Mutating a nanobody against synaptotagmin-15B, step by step

The target is the C2 domain of human synaptotagmin-15B, and the binder is a nanobody.

Target sequence: CLGRLWFSVEYEQEAERLLVGLIKAQHLQAPSETCSPLVKLYLLPDERRFLQSKTKRKTSNPQFDEHFIFQVSSKTITQRVLKFSVYHVDRQRKHQLLGQVLFPLKNETLVGDCRRVI

Starting nanobody, numbered sequentially rather than by an antibody scheme: QVQLQESGGGLVQAGGSLRLSCTTSGLDLNKYIISWFRQAPGEEREFVGAIIPLANVTDYADSVKGRFTISRDNAKNTFYLQMNSLKTEDTAVYYCAATRYGGFIFGGSGYYWGQGTQVTVSS

Co-folded model of the target and the binder:
Amino acid sequence: CLGRLWFSVEYEQEAERLLVGLIKAQHLQAPSETCSPLVKLYLLPDERRFLQSKTKRKTSNPQFDEHFIFQVSSKTITQRVLKFSVYHVDRQRKHQLLGQVLFPLKNETLVGDCRRVI
Amino acid sequence: QVQLQESGGGLVQAGGSLRLSCTTSGLDLNKYIISWFRQAPGEEREFVGAIIPLANVTDYADSVKGRFTISRDNAKNTFYLQMNSLKTEDTAVYYCAATRYGGFIFGGSGYYWGQGTQVTVSS
């Protein structure tokens, strides 16, 4: 078991906004030290723009409770994949990728809380 | 029941190209992500890239972006990893793997794995 990520996803059709709640993660493991995680959120296929959480220091079970907004047309949202890239920030402040969660927005309920287990 | 099998590995000169294949069976591609990983001797398994068939979206590790391309055949049961501009550091056993959407892609449990195919890049 490499970890779990809890998040919520909601799409506001009138405003054409994707609301993403980054709630918490559990059981994260860094390769050689106590984990200090942060999360980058991408809305694929766009690989350049991302939103970033705060870094949580020295915890394998971070409680983020952060919310993010992506502007996404209702006509294209079903072609998008929400990616959470979970990093450890090492003592040299370099980001080491711990894992990723990929959540396609096609055929999913876009209301309420989502739990994803790894 | 779920099976993945890689093929196409071999020896290639630096700067060359190679295409790997991953044939899948027993997968509902509306529910699974197909990923490529690699493992060099003495190193941990490294994510290379993924294709999300439901959305027809690909994603790549920074170390291979621009050089490697993942694609899918018209029959939709075979996935390819096209590797261009190969470097000696690309030498590894390459694995294809499948996991459900929302799974933690980087390594570990929750994947169906192929047997691996060796890629060796000589200088």

Every structure and outcome here is computed, not measured, so real binding experiments could disagree.

What does a longer polar side chain do in CDR2? The first step tries T58→Q in the nanobody. T58 sits at the edge of the interface, only lightly touching the target's E47.

The mutation ranks worse, so the starting design stays the best design so far. The model does not settle on a dependable placement for Q58, so the contacts cannot explain the drop. Glutamine's extra length may be hard to fit here, but that is only a guess.

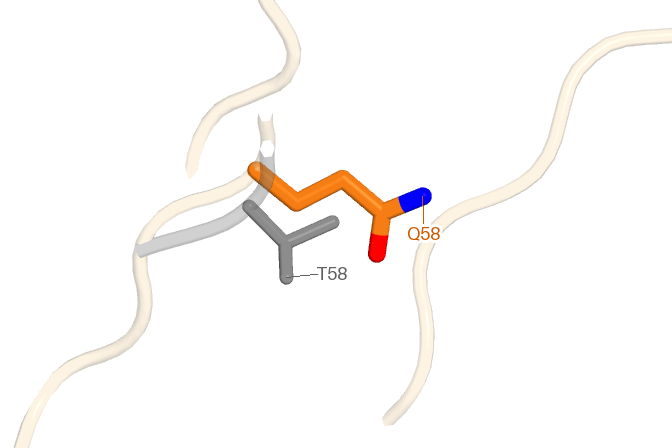
T58→Q, with the old side chain in gray and the new one in orange; target residues are drawn in blue in these close-ups, but none is close enough to appear here. Dashes in these pictures mark polar contacts in a single prediction; the text goes by what most predictions agree on, which may be fewer bonds.

How much does one carbon matter? I52, also in CDR2, packs against the target's V81, L102 and P104. The next step is I52→V, which keeps the side chain greasy and branched but trims it slightly.

Predicted binding is improved, and V52 is carried forward. It packs against the same three target residues, so the contact list does not reveal the source of the gain. Perhaps the smaller side chain simply fits with less crowding.

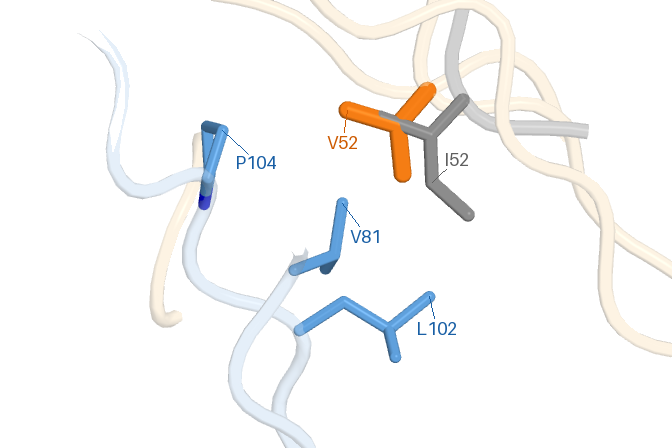
I52→V beside the target's V81, L102 and P104.

Now consider A50, at the start of CDR2, whose small side chain makes slight contact with the target's L102. What if it becomes a large aromatic one, A50→Y?

This is predicted to be very damaging, and A50 stays. No trustworthy pose emerges for the variant. The likely reason is size: tyrosine is far bulkier than alanine, and there may be no room for it.

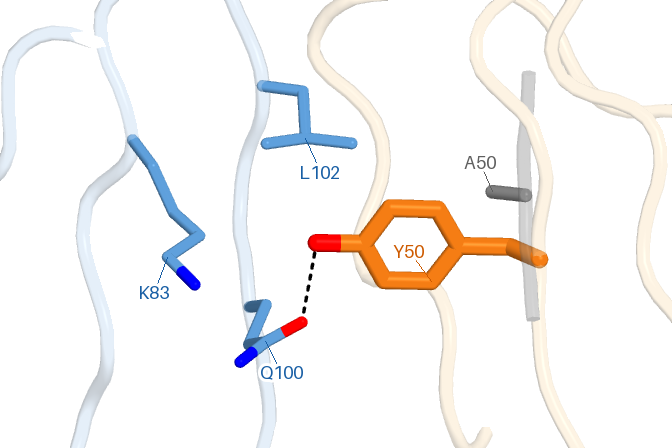
A50→Y near the target's K83, Q100 and L102.

Can one greasy residue stand in for another? This step makes three mutations at once: I33→L in CDR1, V57→I in CDR2 and F104→V in CDR3. In the best design so far, I33 packs on the target's L102, V57 on L44 and V81, and F104 on G3, L28, V86, G99, Q100 and V101.

The trio ranks far worse and is dropped. The model loses confidence in how the variant binds, and the three effects cannot be separated. Since every replacement is still hydrophobic, side-chain size and shape probably matter here as well as greasiness.

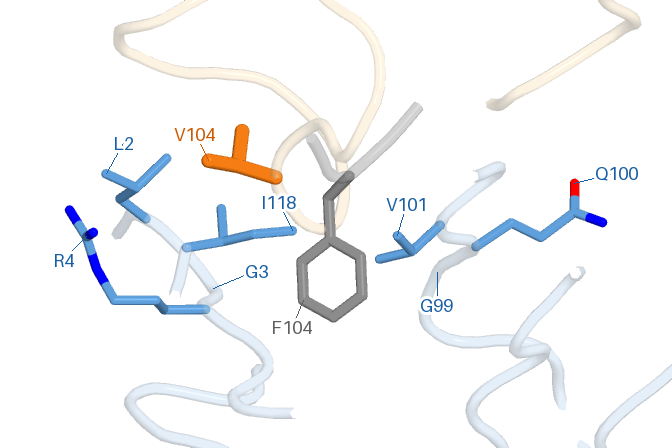
F104→V, one of the three mutations, near the target's L2, G3, R4, G99, Q100, V101 and I118.

What about adding bulk at three places together? The mutations are I33→Y, V52→Y and G102→V. I33 packs on the target's L102, and V52 on V81, L102 and P104. G102, in CDR3, forms a hydrogen bond with L102, backbone to backbone.

By the score this variant is inferior by a wide margin, and the best design so far is unchanged. Again there is no reliable pose. All three side chains grow, so crowding is a reasonable suspicion, though no single mutation can be blamed.

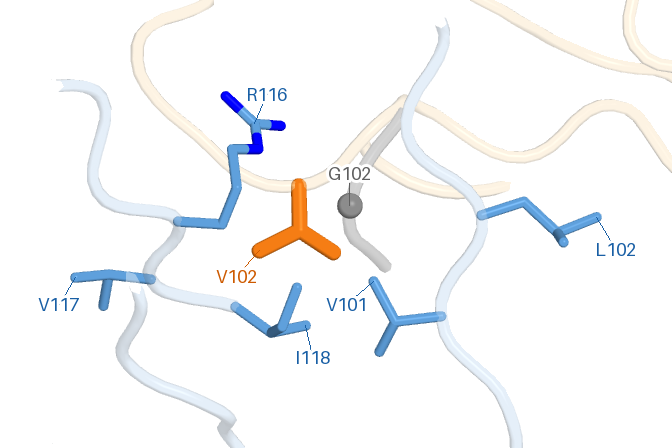
G102→V, with the variant laid onto the earlier design's pose, near the target's V101, L102, R116, V117 and I118.

Do more contacts mean a better design? Here the mutations are A55→E in CDR2, with G103→R and S109→L in CDR3. All three original residues touch the target only lightly: A55 at Q79 and V81, G103 at Q100 and V101, and S109 at L2.

Predicted binding is reduced, so none is kept. Yet E55 now packs on the target's Q79, V81, P104 and K106, and its side chain hydrogen-bonds to the backbone of R80, L105 and K106. L109 packs on C1, while R103 still makes only light contact. The contacts do not explain the loss, and the mutations were not tested apart.

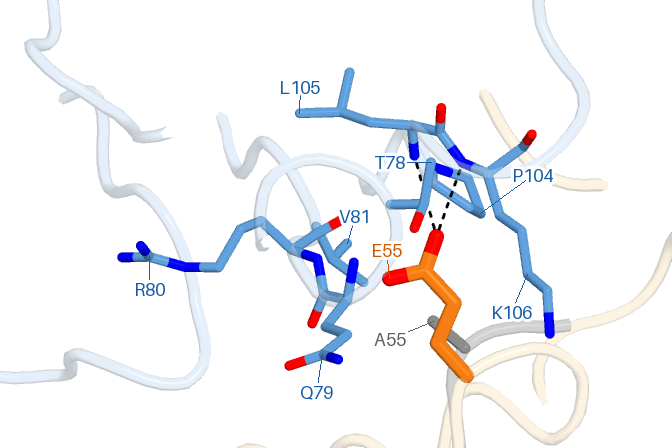
A55→E, one of the three mutations, near the target's T78, Q79, R80, V81, P104, L105 and K106.

The same CDR2 position can be asked a different question. With A55 lightly touching the target's Q79 and V81, what does a modest, nonpolar enlargement do, A55→V?

It ranks better, and V55 joins the best design so far. The new side chain packs on the target's K106. Lysine's long carbon chain can offer a nonpolar surface, which probably suits valine.

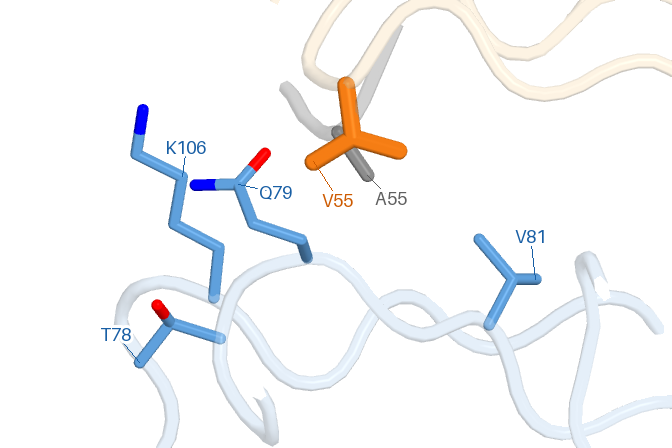
A55→V near the target's T78, Q79, V81 and K106.

In CDR3, Y101 packs on the target's P104. What happens when its aromatic ring is exchanged for a small branched side chain, Y101→V?

The mutation is predicted to be strongly damaging, and Y101 is retained. V101 still packs on P104, but elsewhere L54 no longer packs on the target's K106. Losing tyrosine's bulk may have unsettled the neighbourhood, though the listed contacts hardly account for so large a drop.

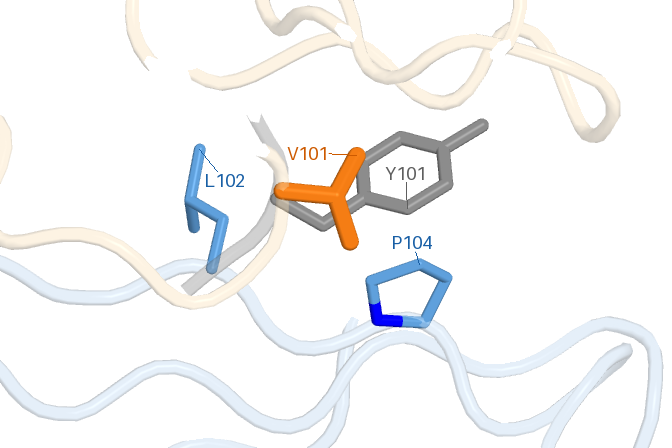
Y101→V near the target's L102 and P104.

Can a residue matter without touching the target? Y111, late in CDR3, has no steady contact with it. This step replaces the aromatic ring with a negative charge, Y111→D.

The variant is superior by the score, so D111 is carried forward. It has no steady target contact either, so the gain is not explained by contacts. A long-range pull from the target's positively charged residues is possible, but unproven.

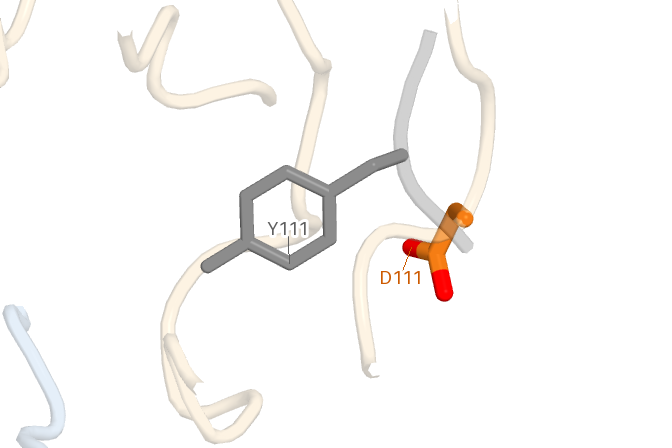
Y111→D, with no target residue close enough to be drawn.

F104 reaches many target residues from CDR3: G3, R4, L28, V86, G99, Q100 and V101. How does a smaller, non-aromatic side chain do there, on its own this time, as F104→L?

It ranks worse, and F104 stays. L104 keeps G3, R4 and V101 but loses the packing on L28, V86, G99 and Q100. Leucine is probably too small to fill the space that phenylalanine occupies.

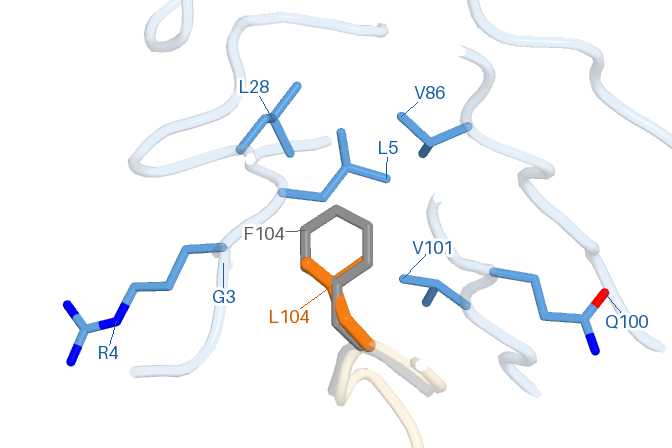
F104→L near the target's G3, R4, L5, L28, V86, Q100 and V101.

What if a mutation tried before returns in new company? This step combines N30→D in CDR1 with Y101→V and F106→S in CDR3. N30 has no steady target contact, Y101 packs on the target's P104, and F106 packs on L98 and G99.

Predicted binding is improved, and all three mutations are carried forward. V101 packs on F103 and P104, S106 only grazes L98 and G99, and D30 remains without steady contact. The backbone hydrogen bond between G102 and the target's L102 disappears, as does F104's packing on V101. Those losses make the gain hard to read. Y101→V ranked far worse alone on an earlier design, so its effect seems to depend on its surroundings, but which partner matters is unknown.

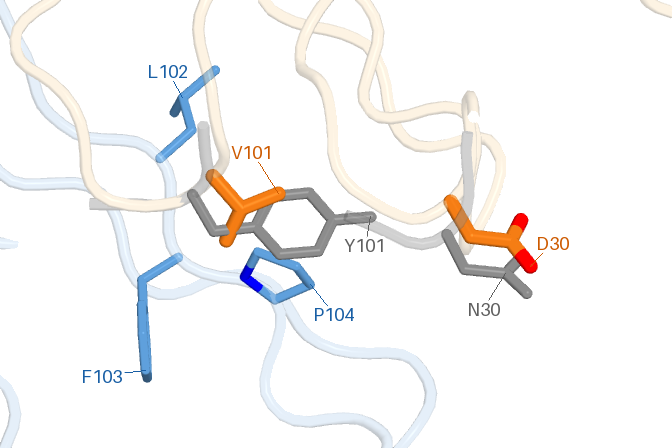
Y101→V and N30→D, two of the three mutations, with the target's L102, F103 and P104.

Does position 101 prefer an aromatic ring now? V101→F is tested together with I33→V in CDR1 and N56→G in CDR2. V101 packs on the target's F103 and P104, I33 packs on L102, and N56 has no steady target contact.

Predicted binding is essentially unchanged, so the best design so far stands. V33 still packs on L102, F101 keeps P104 but not F103, and G102 regains its backbone hydrogen bond with L102. As a group the mutations are tolerated; small gains and losses could be cancelling out.

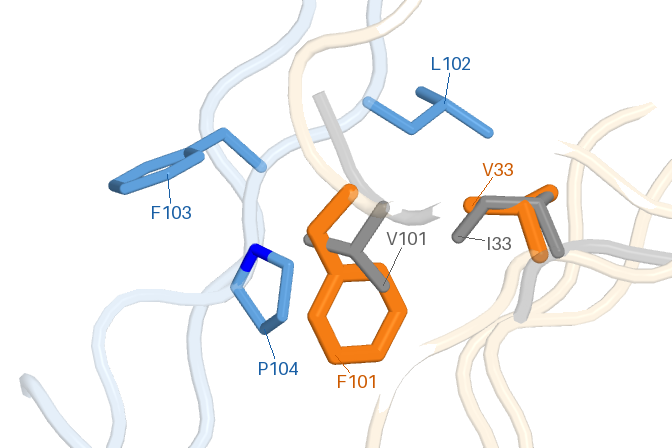
V101→F and I33→V, two of the three mutations, with the target's L102, F103 and P104.

Would a charge facing a lysine help, alongside two larger aromatic residues? The mutations are L54→E in CDR2, plus V101→W and G102→Y in CDR3. L54 packs on the target's P104 and K106, and V101 on F103 and P104. G102 lightly touches V101, L102, F103, R116 and I118.

The combination ranks worse and is set aside. E54 does form a salt bridge with K106, but no longer packs on P104. W101 packs on P104 alone, and Y102 on I118. The new charge pairing evidently does not make up for whatever the trio costs, perhaps partly through added bulk in CDR3.

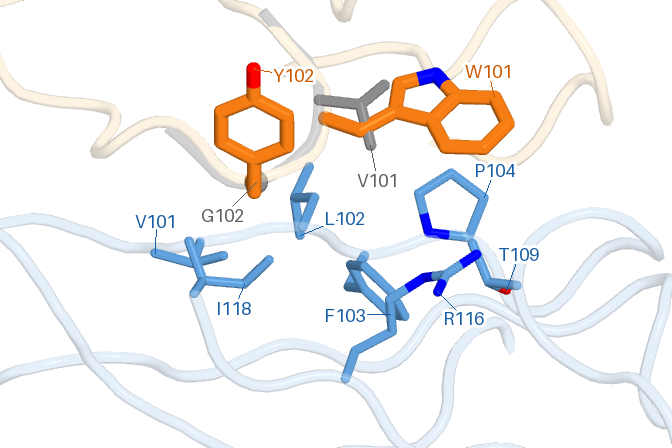
V101→W and G102→Y, two of the three mutations, with the target's V101, L102, F103, P104, T109, R116 and I118.

L54 can also be enlarged while staying nonpolar. It packs on the target's P104 and K106; what does L54→W do by itself?

This too is inferior by the score, and L54 remains. W54 holds on to P104 but loses K106, and nearby V52 no longer packs on the target's L102. Tryptophan's size may be pushing the neighbouring contacts out of place.

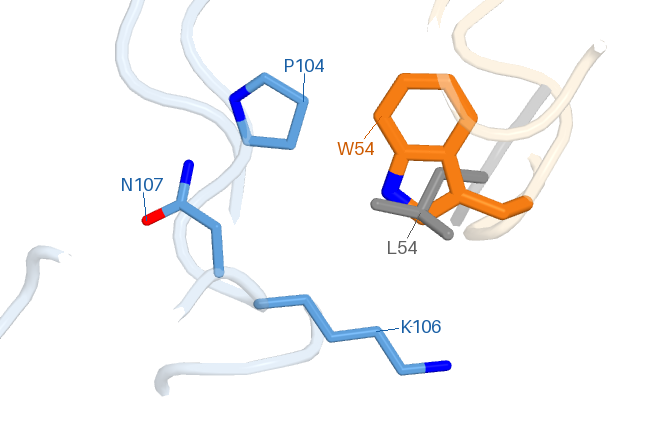
L54→W near the target's P104, K106 and N107.

What if the charge stays and only its carrier changes? K31, in CDR1, has no steady target contact, and the mutation is K31→R.

The score hardly moves, and K31 is kept. R31 also has no steady contact with the target. Swapping one positive charge for another away from the interface would be expected to change little.

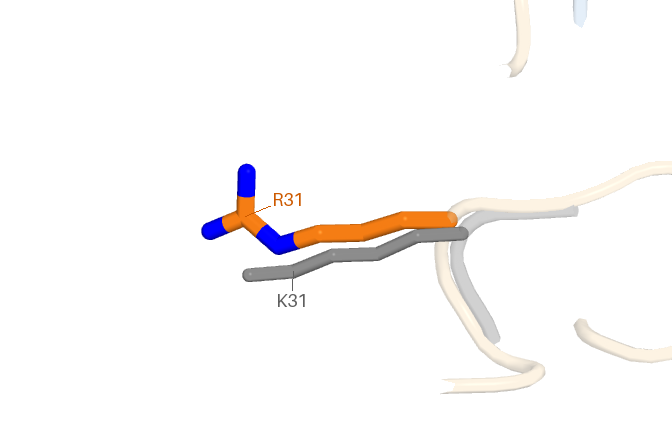
K31→R, with no target residue close enough to be drawn.

Position 104 comes up once more, with a long, flexible side chain: F104→M. Here F104 packs on the target's G3, L28, V86, L98, G99 and Q100.

The mutation is tolerated, with predicted binding about the same, so there is no reason to replace F104. M104 packs on G3, G99, Q100 and V101, giving up L28, V86 and L98. Methionine is nonpolar and fairly long, which may be enough to compensate for the missing ring.

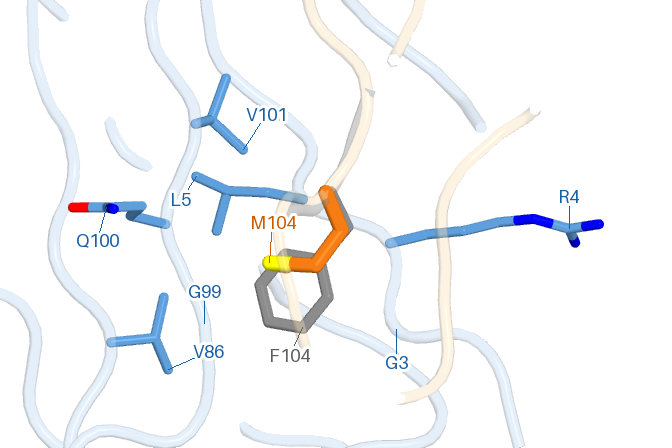
F104→M near the target's G3, R4, L5, V86, G99, Q100 and V101.

The overall best is therefore the design from the step that combined N30→D, Y101→V and F106→S, which also carries I52→V, A55→V and Y111→D. It ranks far better than the starting nanobody, with a confidently predicted interface.

Final nanobody: QVQLQESGGGLVQAGGSLRLSCTTSGLDLDKYIISWFRQAPGEEREFVGAIVPLVNVTDYADSVKGRFTISRDNAKNTFYLQMNSLKTEDTAVYYCAATRVGGFISGGSGDYWGQGTQVTVSS

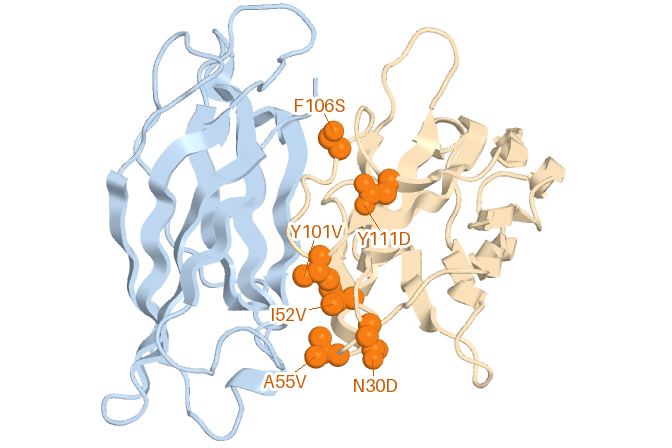
The whole final complex, with the target in pale blue, the binder in pale orange, and the side chains that differ from the start as orange spheres.

What does this target want from a binder? The predictions favor a mostly nonpolar surface built from CDR2 and CDR3, with help from CDR1. In CDR2, position 52 favors valine over isoleucine, against V81, L102 and P104. Position 55 favors valine, beside K106, while glutamate appeared only in a losing combination. Position 54 favors leucine: tryptophan ranked worse alone, and glutamate ranked worse in company. Position 50 favors a small residue, and tyrosine there is best avoided.

In CDR3, position 104 needs a large nonpolar side chain, with phenylalanine or methionine predicted to serve about equally well and leucine falling short. Position 101 depends on context, so valine there is best judged together with its neighbours. I33 in CDR1 packs on L102; valine was tolerated there within a group, while leucine and tyrosine appeared only in failing ones.

Some useful-looking contacts were never varied. D59 and K65 form salt bridges with the target's K83 and E47, and I105 adds packing and a backbone hydrogen bond at Q100. They are sensible to keep, but their value is untested. The gains that came with aspartate at 111, and at 30 in a group, lack a contact-based explanation. The broader caution is against trading a good fit for bulk, or for extra contacts alone: several variants gained contacts and still ranked worse.